The starting design was a nanobody modelled against a mostly helical patch of a bacterial PIN domain-containing protein.

Target sequence: MTDFKRVFVDTSPIIYYLENSALYRDKIKHFFEMCLDNNIEIVTSTITVEEYLVFPYASGRMEFADNFKRFIAYMNIQVIEIDCEIAEQAAKIRGKFKHFKAMDSLQIAAAKVSKCDMFFTNDKQLKQEKELPCMTMDDL

Starting nanobody: EVQLVESGGGQVETGGSLRLSCQASGSTSDIYAMAWFRQRPGKEREFVATIFAYSGSTTYGSSVKGRFTISRDNAKSTVYLQMNSLKPEDTAVYYCYAYEIGDQSWGQGTQVTVSS

A model of the two together, with the target as the first chain:
Amino acid sequence: MTDFKRVFVDTSPIIYYLENSALYRDKIKHFFEMCLDNNIEIVTSTITVEEYLVFPYASGRMEFADNFKRFIAYMNIQVIEIDCEIAEQAAKIRGKFKHFKAMDSLQIAAAKVSKCDMFFTNDKQLKQEKELPCMTMDDL
Amino acid sequence: EVQLVESGGGQVETGGSLRLSCQASGSTSDIYAMAWFRQRPGKEREFVATIFAYSGSTTYGSSVKGRFTISRDNAKSTVYLQMNSLKPEDTAVYYCYAYEIGDQSWGQGTQVTVSS
């Protein structure tokens, strides 16, 4: 049984799952199933929506956009909007961790403001933010 | 950030072949799709082919399907476009494109000219 009840999922685990990565797909599938089975809330933000959808729109491959939207709905993933409170928290994070990109700081801020107790990403540099536990796909 | 450098363009006769290369450098671990686009004279940039980084799936624009093949060499961080059975209407500037999470990158383009 895991200790977290509300996990924020960054864009990369969703891509690896939906793109059918041979290395990670089954591990990520098991993680999402474990969350559903144990009533762990799965959260992401509108940044994930933007980041995933850029390529479908650039390439005209709208079946990928539809599949993403169905996945969000099927897994009952809560999508957090980025507001001023999240933006200010992101500025504090980015001011502290000068190697963090703006979008990464906003994702972490969204997770913190929405009271997530785990952050799931594939970027190991984000483990430097210690106030929010961070897991990567290697931890699965 | 990812930088893309295309090579392999040039002049070829109708029916000929060329192989374009696009070498990616910088932080490439977050790239989820690489693609080729082209811009024919007087036309908008159009989709040619895509390869997804994790699945290896490929898709093609209808005008090139069956004649062009996109492939990759992960050890060299390089994506290729093998262009066979070239036609004059394939004359264009070919652009490499990479989408990484949080960013997208375009190459400077390489000219392909197919003569009659």

Residues are numbered sequentially along each chain, not by an antibody scheme. The nanobody surrounded the target's Phe55 with side chains from all three binding loops: Tyr32 and Ala33 in CDR1, Thr50 and Phe52 in CDR2, and Tyr97 and Tyr99 in CDR3. Its framework residues Phe37 and Phe47 rested against target Ala58 and Ser59, respectively. All structures and binding effects described here are predictions rather than measurements, and they may be mistaken. Each candidate was built on the current lead, initially this design, and compared with it.

## Tyr97Met

With Tyr97Met in CDR3, predicted affinity was far lower. The tyrosine had leaned against target Phe55, and the methionine candidate could not be placed reliably on the target. A flexible chain may be a poor replacement for a flat ring beside this aromatic residue.

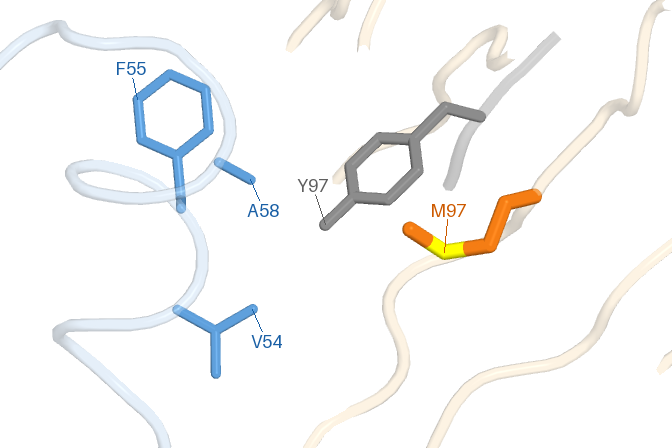
Tyr97Met, with the old side chain in gray, the new one in orange, and target Val54, Phe55 and Ala58 in blue. Throughout, dashed lines are the polar contacts of just the one model drawn; the text counts only contacts that most of the models share.

## Ala35Gly

Computed binding went down with Ala35Gly in CDR1. The alanine only grazed target Phe55, yet without its methyl group no dependable binding pose emerged. Glycine may have loosened the backbone beneath the binding surface.

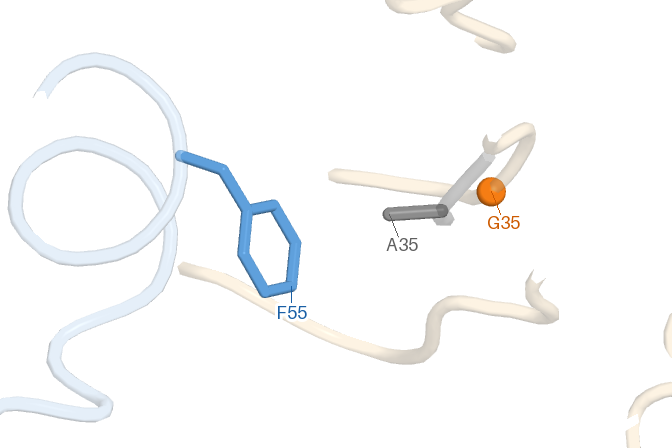
Ala35Gly beside target Phe55.

## Glu100Lys

Glu100Lys, a charge reversal in CDR3, increased predicted affinity. Neither side chain touched the target consistently, but the backbone of binder Tyr60 gained a hydrogen bond to target Arg61. The benefit may have been indirect, through electrostatics or a small shift in seating. This candidate became the current lead.

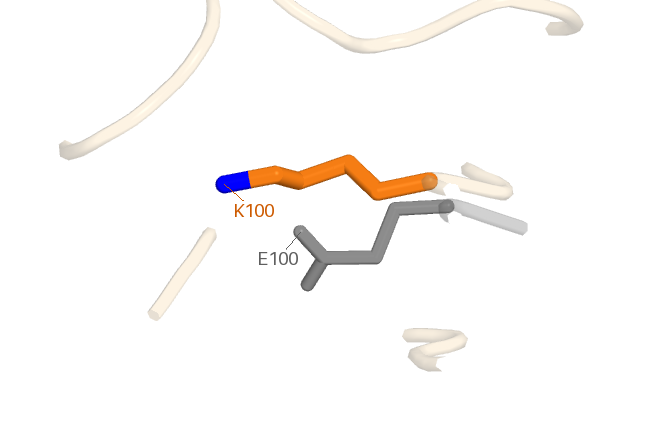
Glu100Lys, with no target residue near enough to draw.

## Phe52Asn

The predicted effect of Phe52Asn in CDR2 was strongly negative. The phenylalanine had lain against target Glu19, Phe55 and Phe64, and its replacement left the pose uncertain. A small polar amide probably could not fill the same space beside the target's aromatic rings.

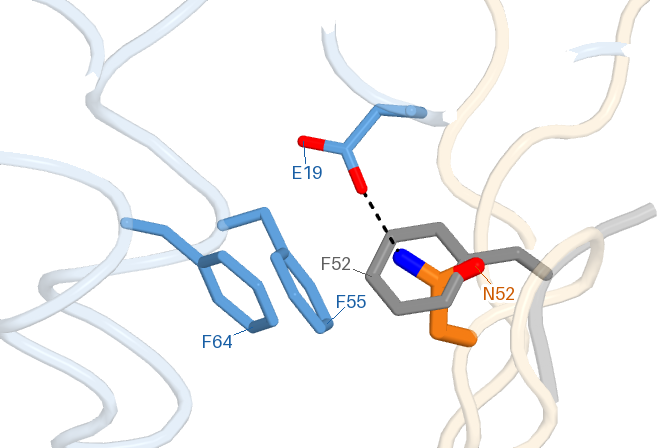
Phe52Asn among target Glu19, Phe55 and Phe64.

## Asp30Gly/Tyr32Trp

Together, the CDR1 substitutions Asp30Gly/Tyr32Trp were predicted to boost binding. Binder position 30 made no lasting contact in either form. In the current lead, Tyr32 had touched target Ile15; tryptophan kept that contact, reached target Tyr52 and Glu19, and hydrogen-bonded to the latter. Binder Tyr54 traded target Glu19 for Ile15, and binder Ala53 lost a backbone hydrogen bond to that glutamate.

Tryptophan's broad ring and NH donor offer a plausible explanation, although the substitutions were not tested apart. Both were carried forward.

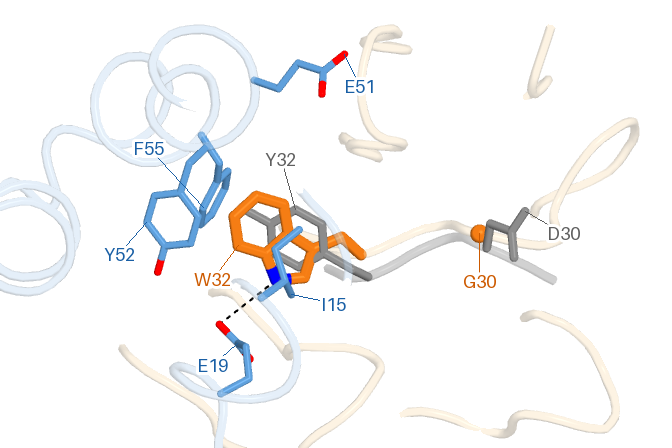
Asp30Gly/Tyr32Trp with target Ile15, Glu19, Glu51, Tyr52 and Phe55.

## Tyr99Gly

Predicted affinity decreased sharply with Tyr99Gly. This CDR3 tyrosine had covered target Val54 and Phe55 while hydrogen-bonding to the backbone of target Glu51, and glycine kept none of this. Other contacts faded too, including that between binder Trp32 and target Tyr52, suggesting that the tyrosine helped seat the wider interface.

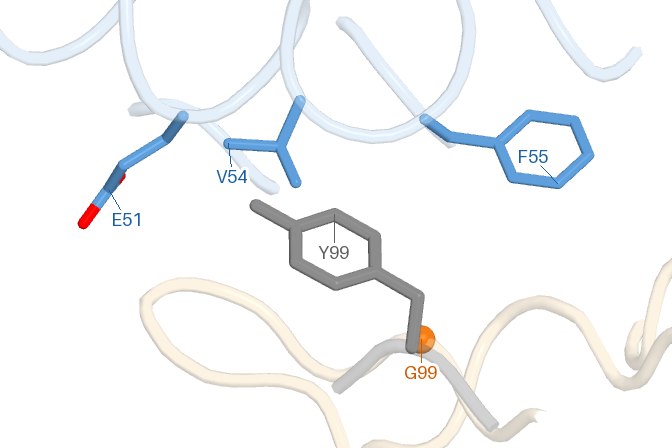
Tyr99Gly near target Glu51, Val54 and Phe55.

## Tyr54Val

Tyr54Val in CDR2 was predicted to diminish binding. Valine still met target Tyr16 and Ser21 but no longer reached Ile15, and binder Tyr99 lost touch with target Phe55. The short, branched side chain apparently fitted this patch less well than a ring.

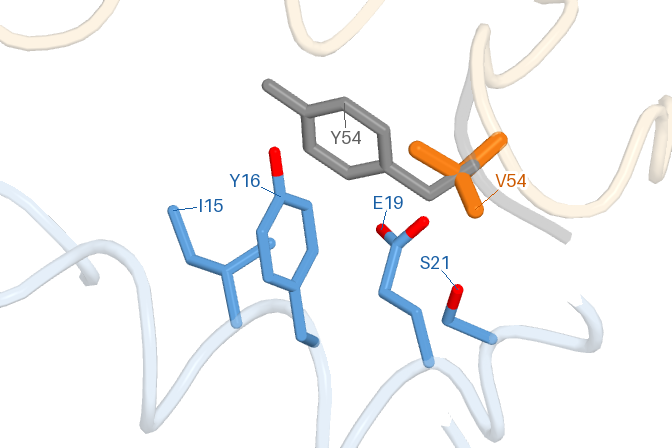
Tyr54Val with target Ile15, Tyr16, Glu19 and Ser21.

## Met34Leu

With Met34Leu in CDR1, computed binding went up. Neither residue had a steady partner on the target, so the contacts do not explain the gain. This position usually points into a nanobody's core, where leucine might support the loop better. The substitution joined the current lead.

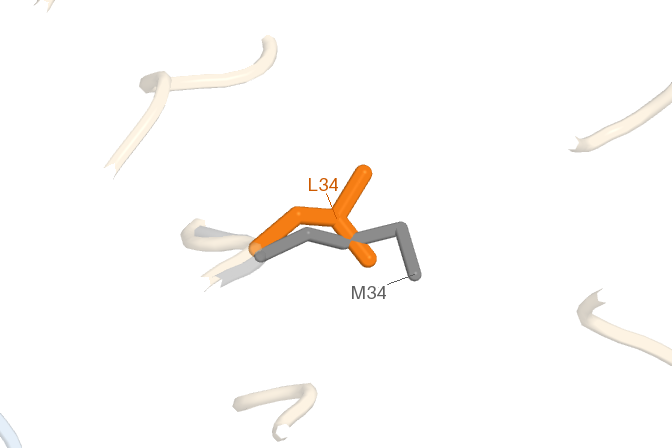
Met34Leu, with no target residue close enough to show.

## Ser55Thr

Ser55Thr in CDR2 gave a much lower predicted affinity. Serine had touched target Glu19, and threonine kept that contact while adding target Ser21. The contacts alone do not account for the loss, though a branched side chain may have strained the loop.

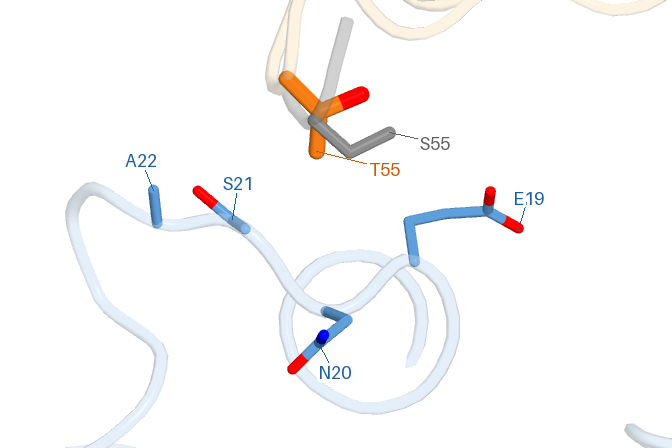
Ser55Thr beside target Glu19, Asn20, Ser21 and Ala22.

## Ala33Trp

Ala33Trp left predicted affinity about the same. Where alanine had met only target Phe55, tryptophan also reached Val54 and Ala58. However, binder Phe37, Phe47 and Tyr97 lost their respective contacts with target Ser59, Arg61 and Phe55. The gains and losses may have cancelled, and the current lead kept its alanine.

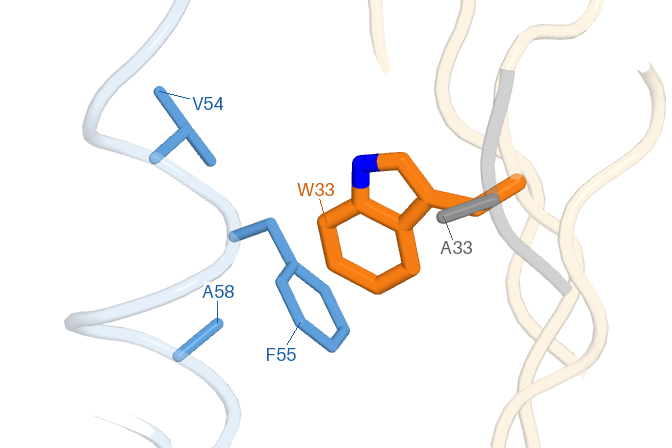
Ala33Trp with target Val54, Phe55 and Ala58.

## Ser55Gln/Thr59Leu

Computed binding went down steeply with Ser55Gln/Thr59Leu in CDR2. Glutamine stayed against target Glu19 and added a hydrogen bond to its backbone, while binder Phe52 lost contact with that residue. Leucine touched target Arg61 and Phe64 but could not reproduce threonine's hydrogen bond to the arginine. Either substitution, or both, could have caused the decline.

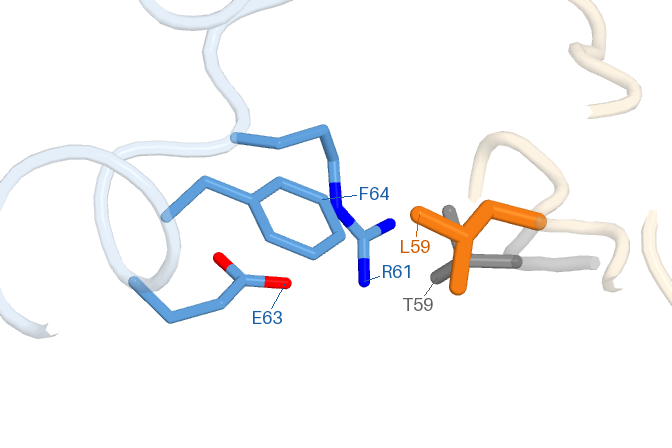
Thr59Leu near target Arg61, Glu63 and Phe64.

## Ser55Pro/Tyr99Ile

Ser55Pro/Tyr99Ile had a large negative predicted effect. Proline gave up serine's contact with target Glu19. Isoleucine remained against target Val54 and Phe55 but lacked tyrosine's hydrogen bond to the Glu51 backbone. Among other rearrangements, binder Trp32 gained target Phe55 while losing Tyr52 and its hydrogen bond to Glu19. The missing hydrogen bonds may have mattered, but so might proline's constraint on the backbone.

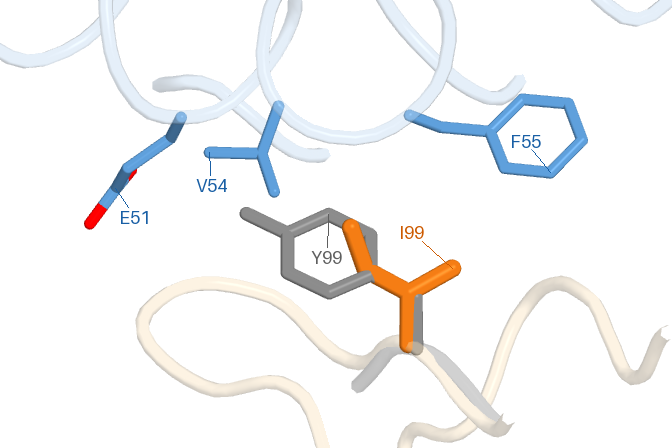
Tyr99Ile beside target Glu51, Val54 and Phe55.

## Gln104Trp

Predicted affinity was far lower after Gln104Trp in CDR3. Glutamine had rested on target Val54, whereas tryptophan found no stable contact, and binder Trp32 lost its hydrogen bond to target Glu19. The bulky ring perhaps could not settle where the slimmer chain had lain.

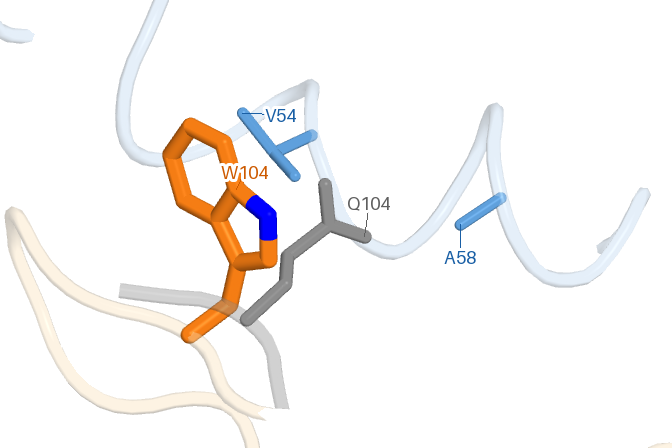
Gln104Trp with target Val54 and Ala58.

## Trp32Asn

Trp32Asn was predicted to diminish binding greatly. Asparagine retained target Ile15 but lost Tyr52 and Glu19, hydrogen bond included. A new backbone hydrogen bond between binder Tyr54 and target Ala22 did not make up the difference. Since asparagine can also donate hydrogen bonds, tryptophan's reach and surface area were probably important.

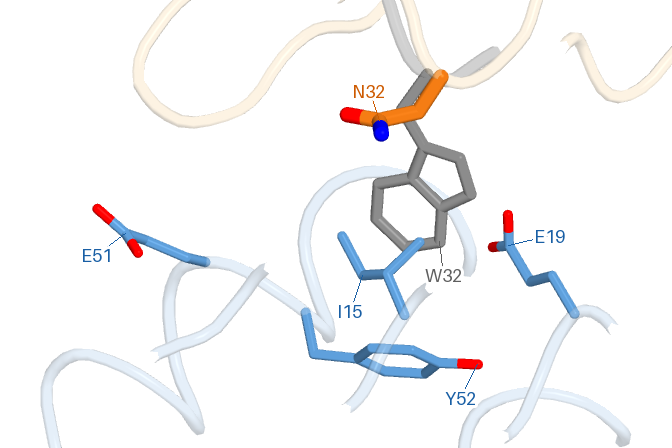
Trp32Asn among target Ile15, Glu19, Glu51 and Tyr52.

## Ala35Trp

Ala35Trp sharply decreased predicted affinity. Alanine had only brushed target Phe55, and with tryptophan there was no convincing bound arrangement. Given that glycine had also fared poorly, this position seemed to need a side chain while having little room for one.

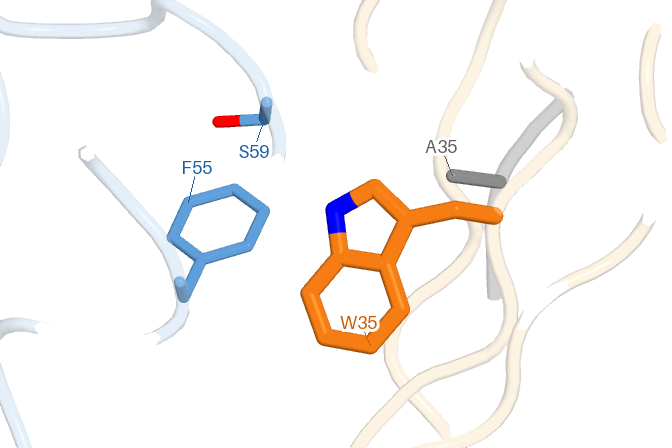
Ala35Trp near target Phe55 and Ser59.

## Tyr54Arg

For Tyr54Arg, the predicted effect was negative. In the current lead, the tyrosine contacted target Ile15, Tyr16 and Glu19. Arginine kept the latter two and hydrogen-bonded to Tyr16, while binder Phe52 lost target Glu19. Like valine, arginine missed target Ile15, which suggests that this hydrophobic contact was useful.

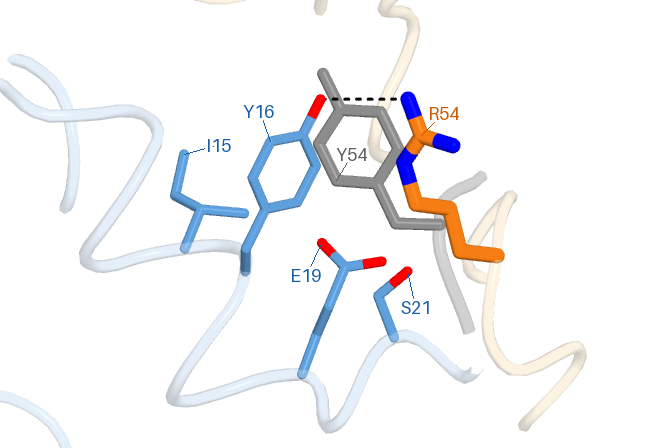
Tyr54Arg with target Ile15, Tyr16, Glu19 and Ser21.

## Ala33Val

Predicted affinity was higher with Ala33Val, and the substitution was kept. Both residues touched target Phe55, so the gain involved no new partner. Valine may have filled the space beside that ring more snugly, without displacing neighbouring contacts as tryptophan had.

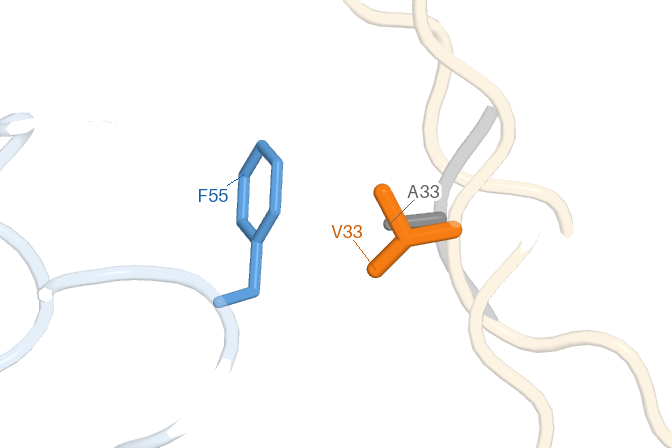
Ala33Val beside target Phe55.

## What the predictions favored

The best design overall was Asp30Gly/Tyr32Trp/Ala33Val/Met34Leu/Glu100Lys, with a confidently modelled interface and far higher predicted affinity than the starting nanobody.

Its sequence: EVQLVESGGGQVETGGSLRLSCQASGSTSGIWVLAWFRQRPGKEREFVATIFAYSGSTTYGSSVKGRFTISRDNAKSTVYLQMNSLKPEDTAVYYCYAYKIGDQSWGQGTQVTVSS

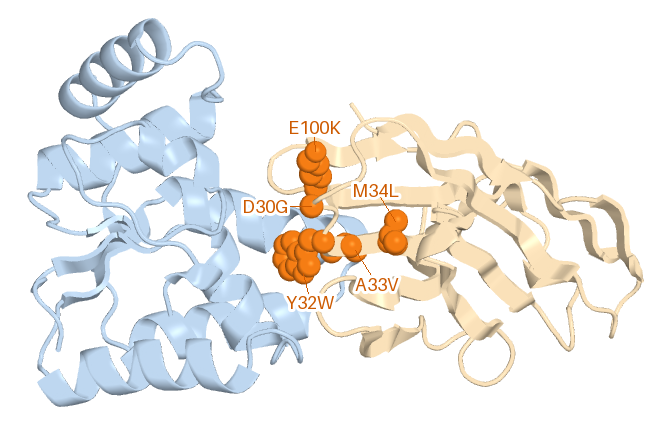
The whole final complex, with the target in pale blue, the binder in pale orange and the side chains that differ from the start as orange spheres.

The predictions favored a close, largely hydrophobic enclosure around target Phe55, built from the binder's aromatic Phe37, Phe52 and Tyr97 and its compact Val33 and Thr50. Beside it, large rings suited the surface around target Ile15: binder Trp32 reached target Tyr52 and hydrogen-bonded to Glu19, while binder Tyr54 spanned target Ile15 and Tyr16. Binder Tyr99 combined a ring against target Val54 with a hydrogen bond to the Glu51 backbone, and binder Thr59 and the Tyr60 backbone gave target Arg61 polar partners. Binder Phe47 and Ile101 added further contact, though neither was varied.

On the binder, the predictions argued against removing the rings at positions 32, 52, 54, 97 and 99, or putting a bulky ring at 104. They preferred alanine at 35 and serine at 55, although only threonine was tested alone at the latter. Extra contacts did not reliably raise computed binding, whereas a modest increase in size at 33 did, as did Leu34 and Lys100 without steadily touching the target.